Researcher: The surface this nanobody covers lies on a HIT domain-containing protein from an Actinomycetes bacterium, and takes in a helix end, neighbouring strands and loops.

The target is MLAREGEHVAKGDGFVAIRDINPQADVHLLVLPERHVDTFRDVSAFTPDESSRMLAFIADTARQAGLEDYRVIVNAGAGAGQTVFHLHWHILGWTGGDAPGMVGV

The starting nanobody is QVQLVESGGGLVQVGGSLRLSCVVSGSISSIGLIGWYRQAPGKRREMVADIFANGAANYAGSVKGRFTISRDNAKKTSYLQMNNVKPEDTGVYYCRLISGRKYWGQGTQVTVSS

In silico complex, binder last:
Amino acid sequence: MLAREGEHVAKGDGFVAIRDINPQADVHLLVLPERHVDTFRDVSAFTPDESSRMLAFIADTARQAGLEDYRVIVNAGAGAGQTVFHLHWHILGWTGGDAPGMVGV
Amino acid sequence: QVQLVESGGGLVQVGGSLRLSCVVSGSISSIGLIGWYRQAPGKRREMVADIFANGAANYAGSVKGRFTISRDNAKKTSYLQMNNVKPEDTGVYYCRLISGRKYWGQGTQVTVSS
Repeated sequence: MLAREGEHVAKGDGFVAIRDINPQADVHLLVLPERHVDTFRDVSAFTPDESSRMLAFIADTARQAGLEDYRVIVNAGAGAGQTVFHLHWHILGWTGGDAPGMVGV
Repeated sequence: QVQLVESGGGLVQVGGSLRLSCVVSGSISSIGLIGWYRQAPGKRREMVADIFANGAANYAGSVKGRFTISRDNAKKTSYLQMNNVKPEDTGVYYCRLISGRKYWGQGTQVTVSS
């Protein structure tokens, strides 16, 4: 389970943000819709308003964490590294130096 | 240019209470995630609690239910209310700020005596 009630660092408008339990950056957060959506391929079923709110929530979550530069990653499907089939976006920030070229998320 | 100053540390009896403060000063456009960390002699620095700008807070399991983190964004200050303290809570408590970069305070000593 990606989201437990006590682990939410932000919540609003149908989305939550949580910490990744195995961080791969100085700050590593996950943003996910509360409703079940398996993968990024399924975002075509979102309304335009829902899609806009999702992107805004991701950006706002990064801002609330104090990040200026950050990477946003989504893995679509097991072949691309998705291991939990509830749509989630990785927000990665490196506060002590430059971001690496590749990350294992 | 950015300084974090912790205060409020000291000697406290087991079961007692103590309130720590962290004041952020200097040229800073925004204050993001503020955290409290602690380090006991011979141990790694560990997260105790942190709080987002919107007030969302998280706690280490060892302090949940006993400690409360809060922040006053207008005063650029975070507070850590420590209740029902235990000997294991002894250590140097550090404030950490994420604002583009990571900033640390100098720390304040908390000593829990029986």

With each chain numbered sequentially, rather than by an antibody scheme, how do they meet?

Modeller: The binder's CDR2 covers target V9, R19, L29, Q64 and A65. CDR1 meets A65, and CDR3 runs past G66 and T95. All structures and outcomes here are computational predictions, not measurements.

Researcher: Does F to Y at binder position 52, in CDR2, compromise predicted binding?

Modeller: No, it's a predicted improvement. The ring keeps target V9, Q64 and A65 and trades L29 for R19, where a hydroxyl may be welcome. Binder N54 also gains a hydrogen bond to the V9 backbone, and binder N58 settles against R19. This mutant becomes the current lead.

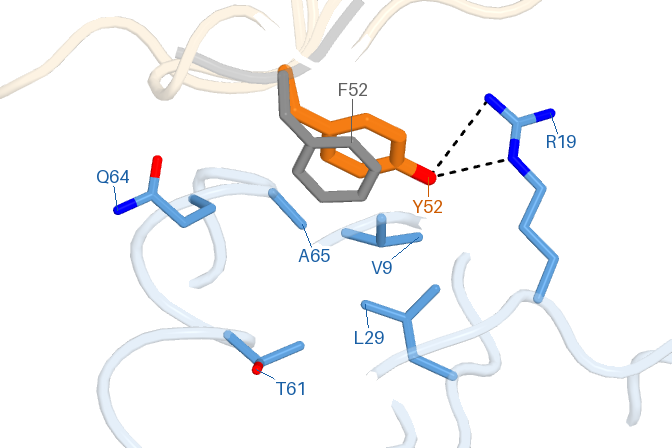
F to Y at 52, with the old side chain gray, the new one orange, and target residues including V9, R19 and L29 blue. Here and below, any dashes link polar atoms that lie close in one sampled model; the discussion ignores those that don't recur across predictions.

Researcher: Predict the consequence of G to Y at position 100, in CDR3.

Modeller: Probably far weaker engagement. The glycine makes a backbone hydrogen bond with target G66, whereas the mutant has no reliable pose. The loop may need glycine's flexibility.

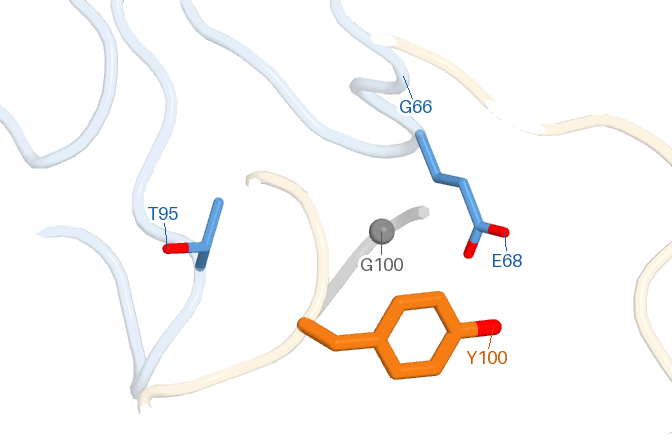
G to Y at 100, on the lead's pose, near target G66, E68 and T95.

Researcher: Characterise the effect of I to D at position 98, also in CDR3.

Modeller: Very unfavourable: predicted binding suffers badly. Isoleucine rests against target G66 and T95, and with aspartate no dependable complex emerges. A charge is probably costly where a hydrophobic side chain fitted.

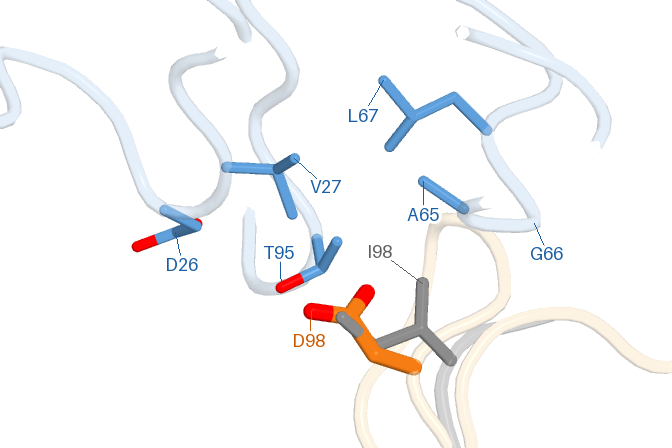
I to D at 98, on the lead's pose, near target D26, G66 and T95.

Researcher: Your verdict on D to S at position 50, in CDR2: tighter, looser or the same?

Modeller: Much looser, as modelled. The aspartate forms a salt bridge with target R19, which neutral serine cannot replace, and the mutant's placement is uncertain.

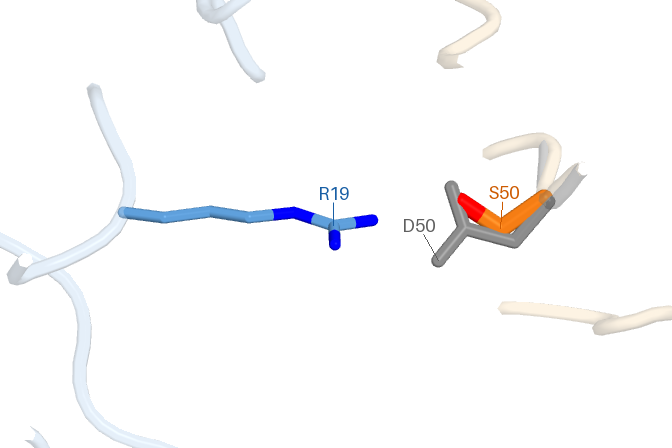
D to S at 50, on the lead's pose, beside target R19.

Researcher: Would G to L at position 100 make a stronger or weaker binder?

Modeller: Far weaker, in prediction. No convincing pose remains to show the backbone bond to target G66, so the difficulty here extends beyond aromatic rings.

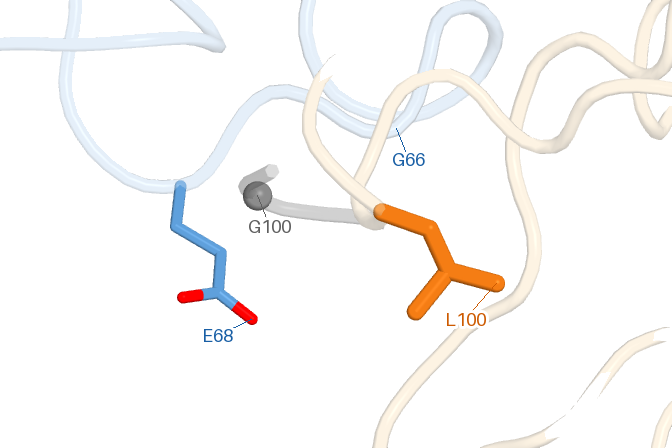
G to L at 100, on the lead's pose, near target G66 and E68.

Researcher: Does D to W at position 50 compromise binding relative to the current lead?

Modeller: Yes, it's predicted to compromise it severely. Tryptophan puts bulk in place of the charge paired with target R19, and the binding arrangement becomes unclear.

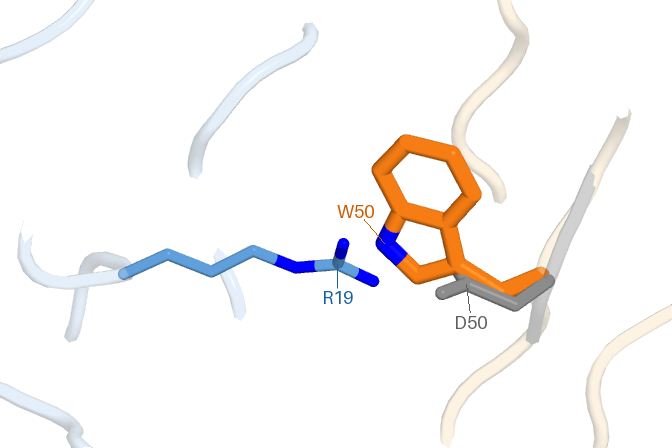
D to W at 50, on the lead's pose, beside target R19.

Researcher: What do you expect from D to F at position 50?

Modeller: Probably much weaker engagement, again without a trustworthy pose. Small and large replacements fail alike, which suggests that the charge facing target R19 matters in this lead.

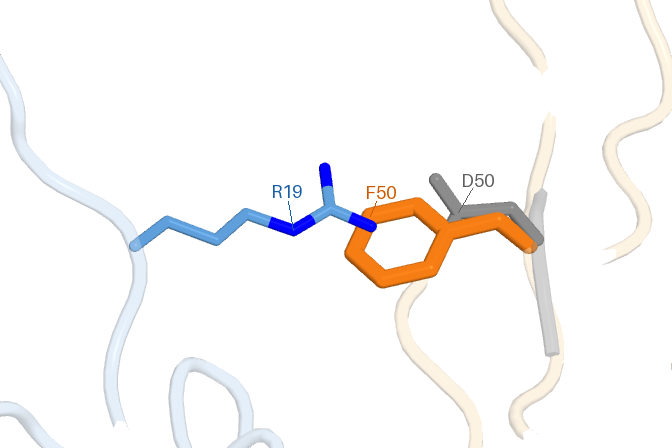
D to F at 50, on the lead's pose, beside target R19.

Researcher: How would you characterise Y to S at position 52?

Modeller: Strongly unfavourable for predicted binding. Tyrosine lies against target V9, R19, Q64 and A65, while the mutant has no well-defined position. Serine keeps a hydroxyl but presumably cannot fill the ring's space.

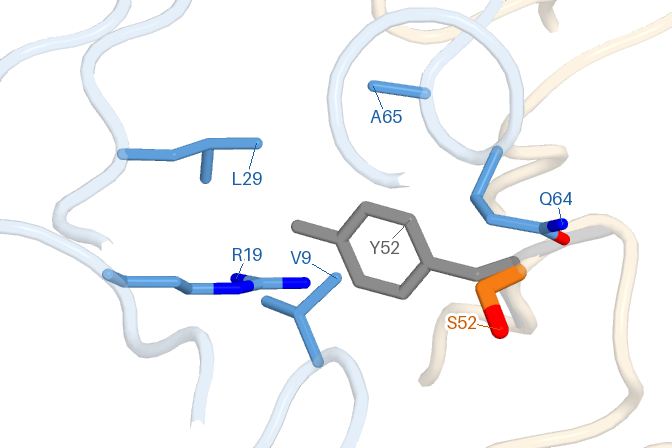
Y to S at 52, on the lead's pose, among target V9, R19, Q64 and A65.

Researcher: Give a verdict on K to R at position 102, in CDR3.

Modeller: Tighter, by prediction. Lysine already touches target T95 and shares a backbone hydrogen bond with it. Arginine keeps both, adding another hydrogen bond to T95 and a salt bridge with target D26. Its broader charged tip probably reaches partners that lysine misses. This is now the current lead.

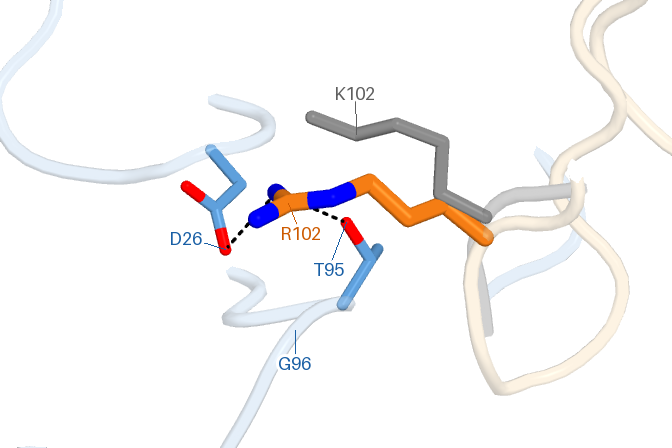
K to R at 102, beside target D26, T95 and G96.

Researcher: With N to F at position 58, in CDR2, is the binder stronger or weaker?

Modeller: Stronger, as computed. Asparagine touches only target R19, while phenylalanine spreads across E7, V9 and R19, and binder Y52 now reaches target L29. Binder D50 loses its salt bridge to R19, and Y52 loses a hydrogen bond that the lead makes to the same arginine. The wider packing apparently outweighs both, and the substitution carries forward.

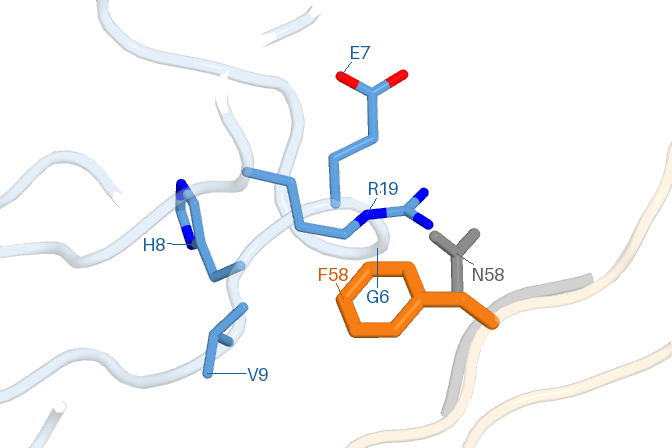
N to F at 58, against target E7, V9 and R19.

Researcher: Does G to R at position 32, in CDR1, compromise binding?

Modeller: Yes, heavily, according to the prediction. Glycine only grazes target Q64, A65 and G66, yet arginine leaves no credible pose. There may be little room so close to the helix end.

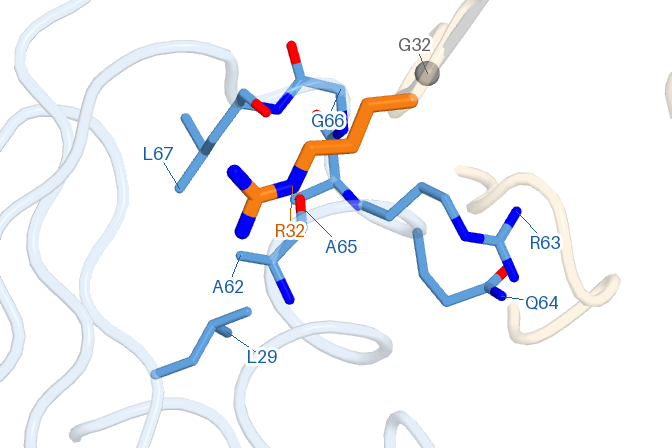
G to R at 32, on the lead's pose, near target Q64, A65 and G66.

Researcher: Predict the consequence of N to S at position 54, in CDR2.

Modeller: Probably weaker engagement. Serine preserves the hydrogen bonds to the target's V9 backbone and Q64, and even adds one to Q64. But it loses asparagine's packing against Q64, which seems to be worth more.

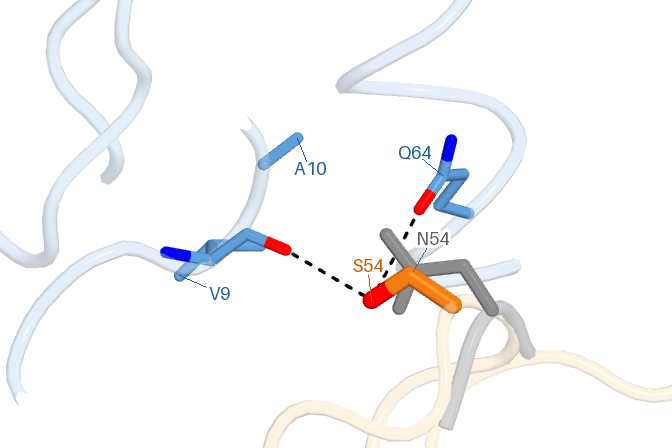
N to S at 54, near target V9, A10 and Q64.

Researcher: Characterise the effect of G to I at position 32.

Modeller: Highly unfavourable: modelled binding drops sharply. Glycine's light touch on target Q64 to G66 gives way to an uncertain pose. Since charged and hydrophobic side chains both fail, I infer a limit on space or backbone shape.

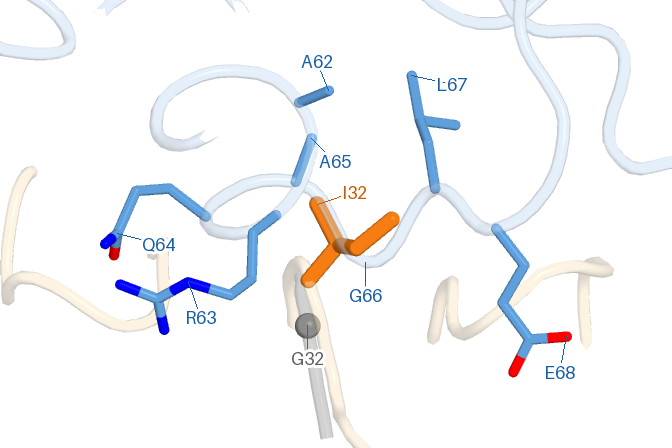
G to I at 32, on the lead's pose, near target Q64, A65 and G66.

Researcher: Is R to F at position 102 tighter, looser or the same?

Modeller: Looser, in the model. Phenylalanine keeps the backbone bond to target T95 and lies against T95 and D26, but the salt bridge disappears. D26 appears to prefer a charged partner.

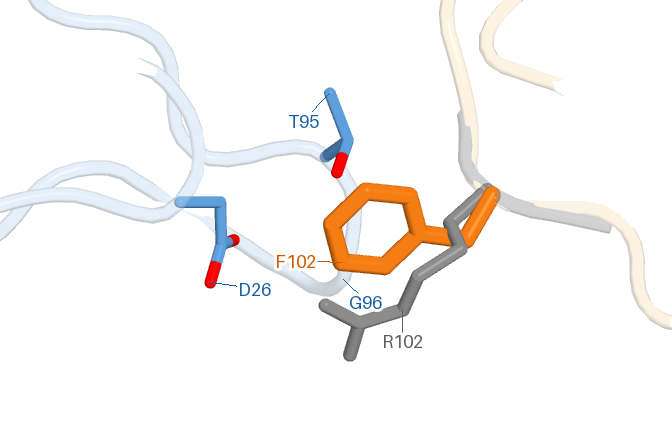
R to F at 102, beside target D26, T95 and G96.

Researcher: Would you call S to G at position 99, in CDR3, stronger or weaker?

Modeller: Much weaker, as predicted. Serine only brushes target G66 and E68, and glycine's contacts are also faint. The losses are next door: binder I98 leaves target G66 and T95, and binder G100 loses its backbone bond to G66. Serine may hold the loop in shape.

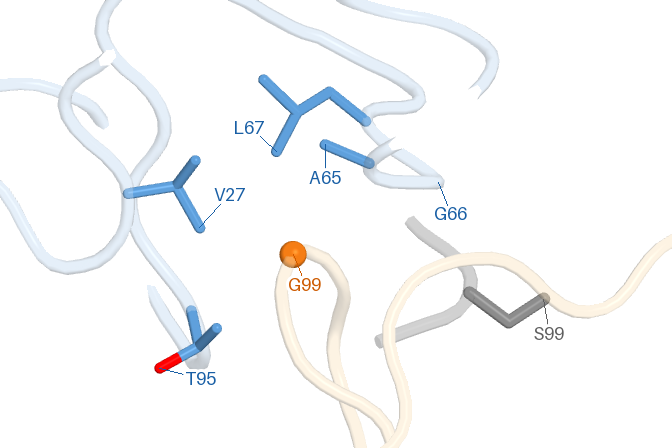
S to G at 99, with the old binder laid onto the new pose, near target V27, G66 and T95.

Researcher: Does Y to K at position 52 compromise binding?

Modeller: Yes, the predicted loss is large. In the current lead, tyrosine sits on target V9, L29 and A65, whereas the lysine mutant cannot be placed reliably. A flexible, charged chain seems ill suited to that hydrophobic patch.

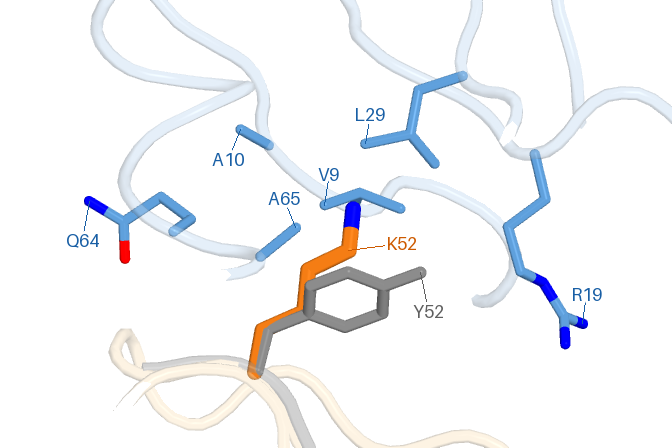
Y to K at 52, on the lead's pose, among target V9, R19, L29 and A65.

Researcher: What follows from Y to Q at position 52?

Modeller: Probably far weaker engagement. The ring's contacts with target V9, L29 and A65 give way to no settled pose. Glutamine is neutral, so the likely common problem at this position is losing the ring.

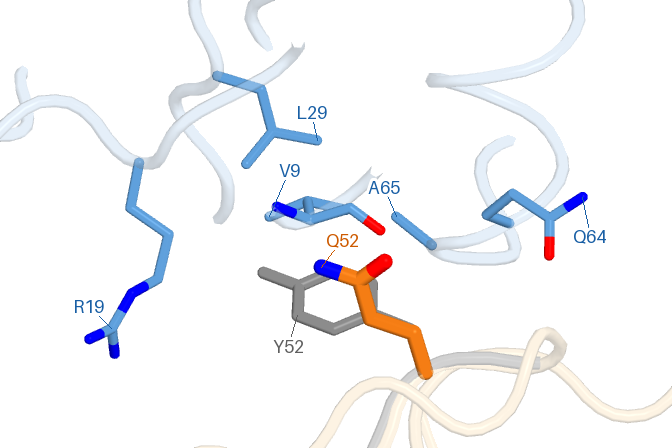
Y to Q at 52, on the lead's pose, among target V9, L29 and A65.

Researcher: Characterise the effect of G to F at position 100.

Modeller: Very unfavourable for computed binding. Phenylalanine keeps the backbone bond to target G66 and adds contact with E68, so the contacts don't explain the loss. Loop strain is possible and would fit tyrosine and leucine too.

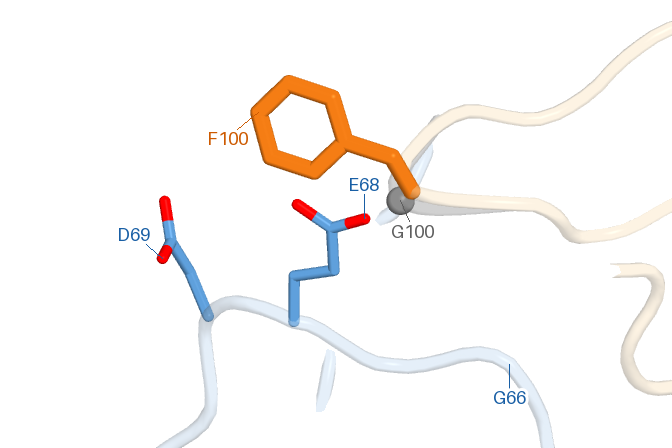
G to F at 100, near target G66, E68 and D69.

Researcher: Which design is best overall?

Modeller: The one combining F to Y at 52, K to R at 102 and N to F at 58. Its modelled interface is confident, and it is predicted to bind far better than the start.

Its sequence is QVQLVESGGGLVQVGGSLRLSCVVSGSISSIGLIGWYRQAPGKRREMVADIYANGAAFYAGSVKGRFTISRDNAKKTSYLQMNNVKPEDTGVYYCRLISGRRYWGQGTQVTVSS

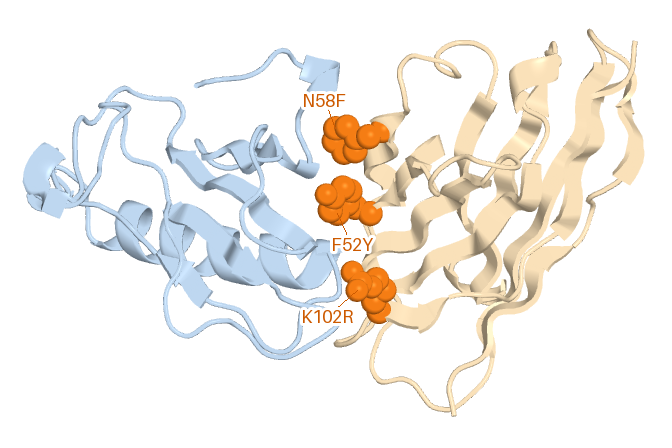
The final complex, with the target pale blue, the binder pale orange and changed side chains as orange spheres.

Researcher: What does this target want from a binder?

Modeller: The predictions favour aromatic rings in CDR2: tyrosine at 52 over target V9, L29 and A65, and phenylalanine at 58 over E7, V9 and R19. They favour asparagine at 54 against target Q64, hydrophobic isoleucine at 98 against G66 and T95, and arginine at 102 paired with D26. Backbone hydrogen bonds from binder L33, A53, G100 and R102 support that arrangement.

They argue against losing the ring at 52, placing an acid at 98, enlarging the glycines at 32 and 100, or replacing S99 with glycine. Binder D50 is safest kept, although its salt bridge is absent from the final model and its replacements all precede phenylalanine at 58.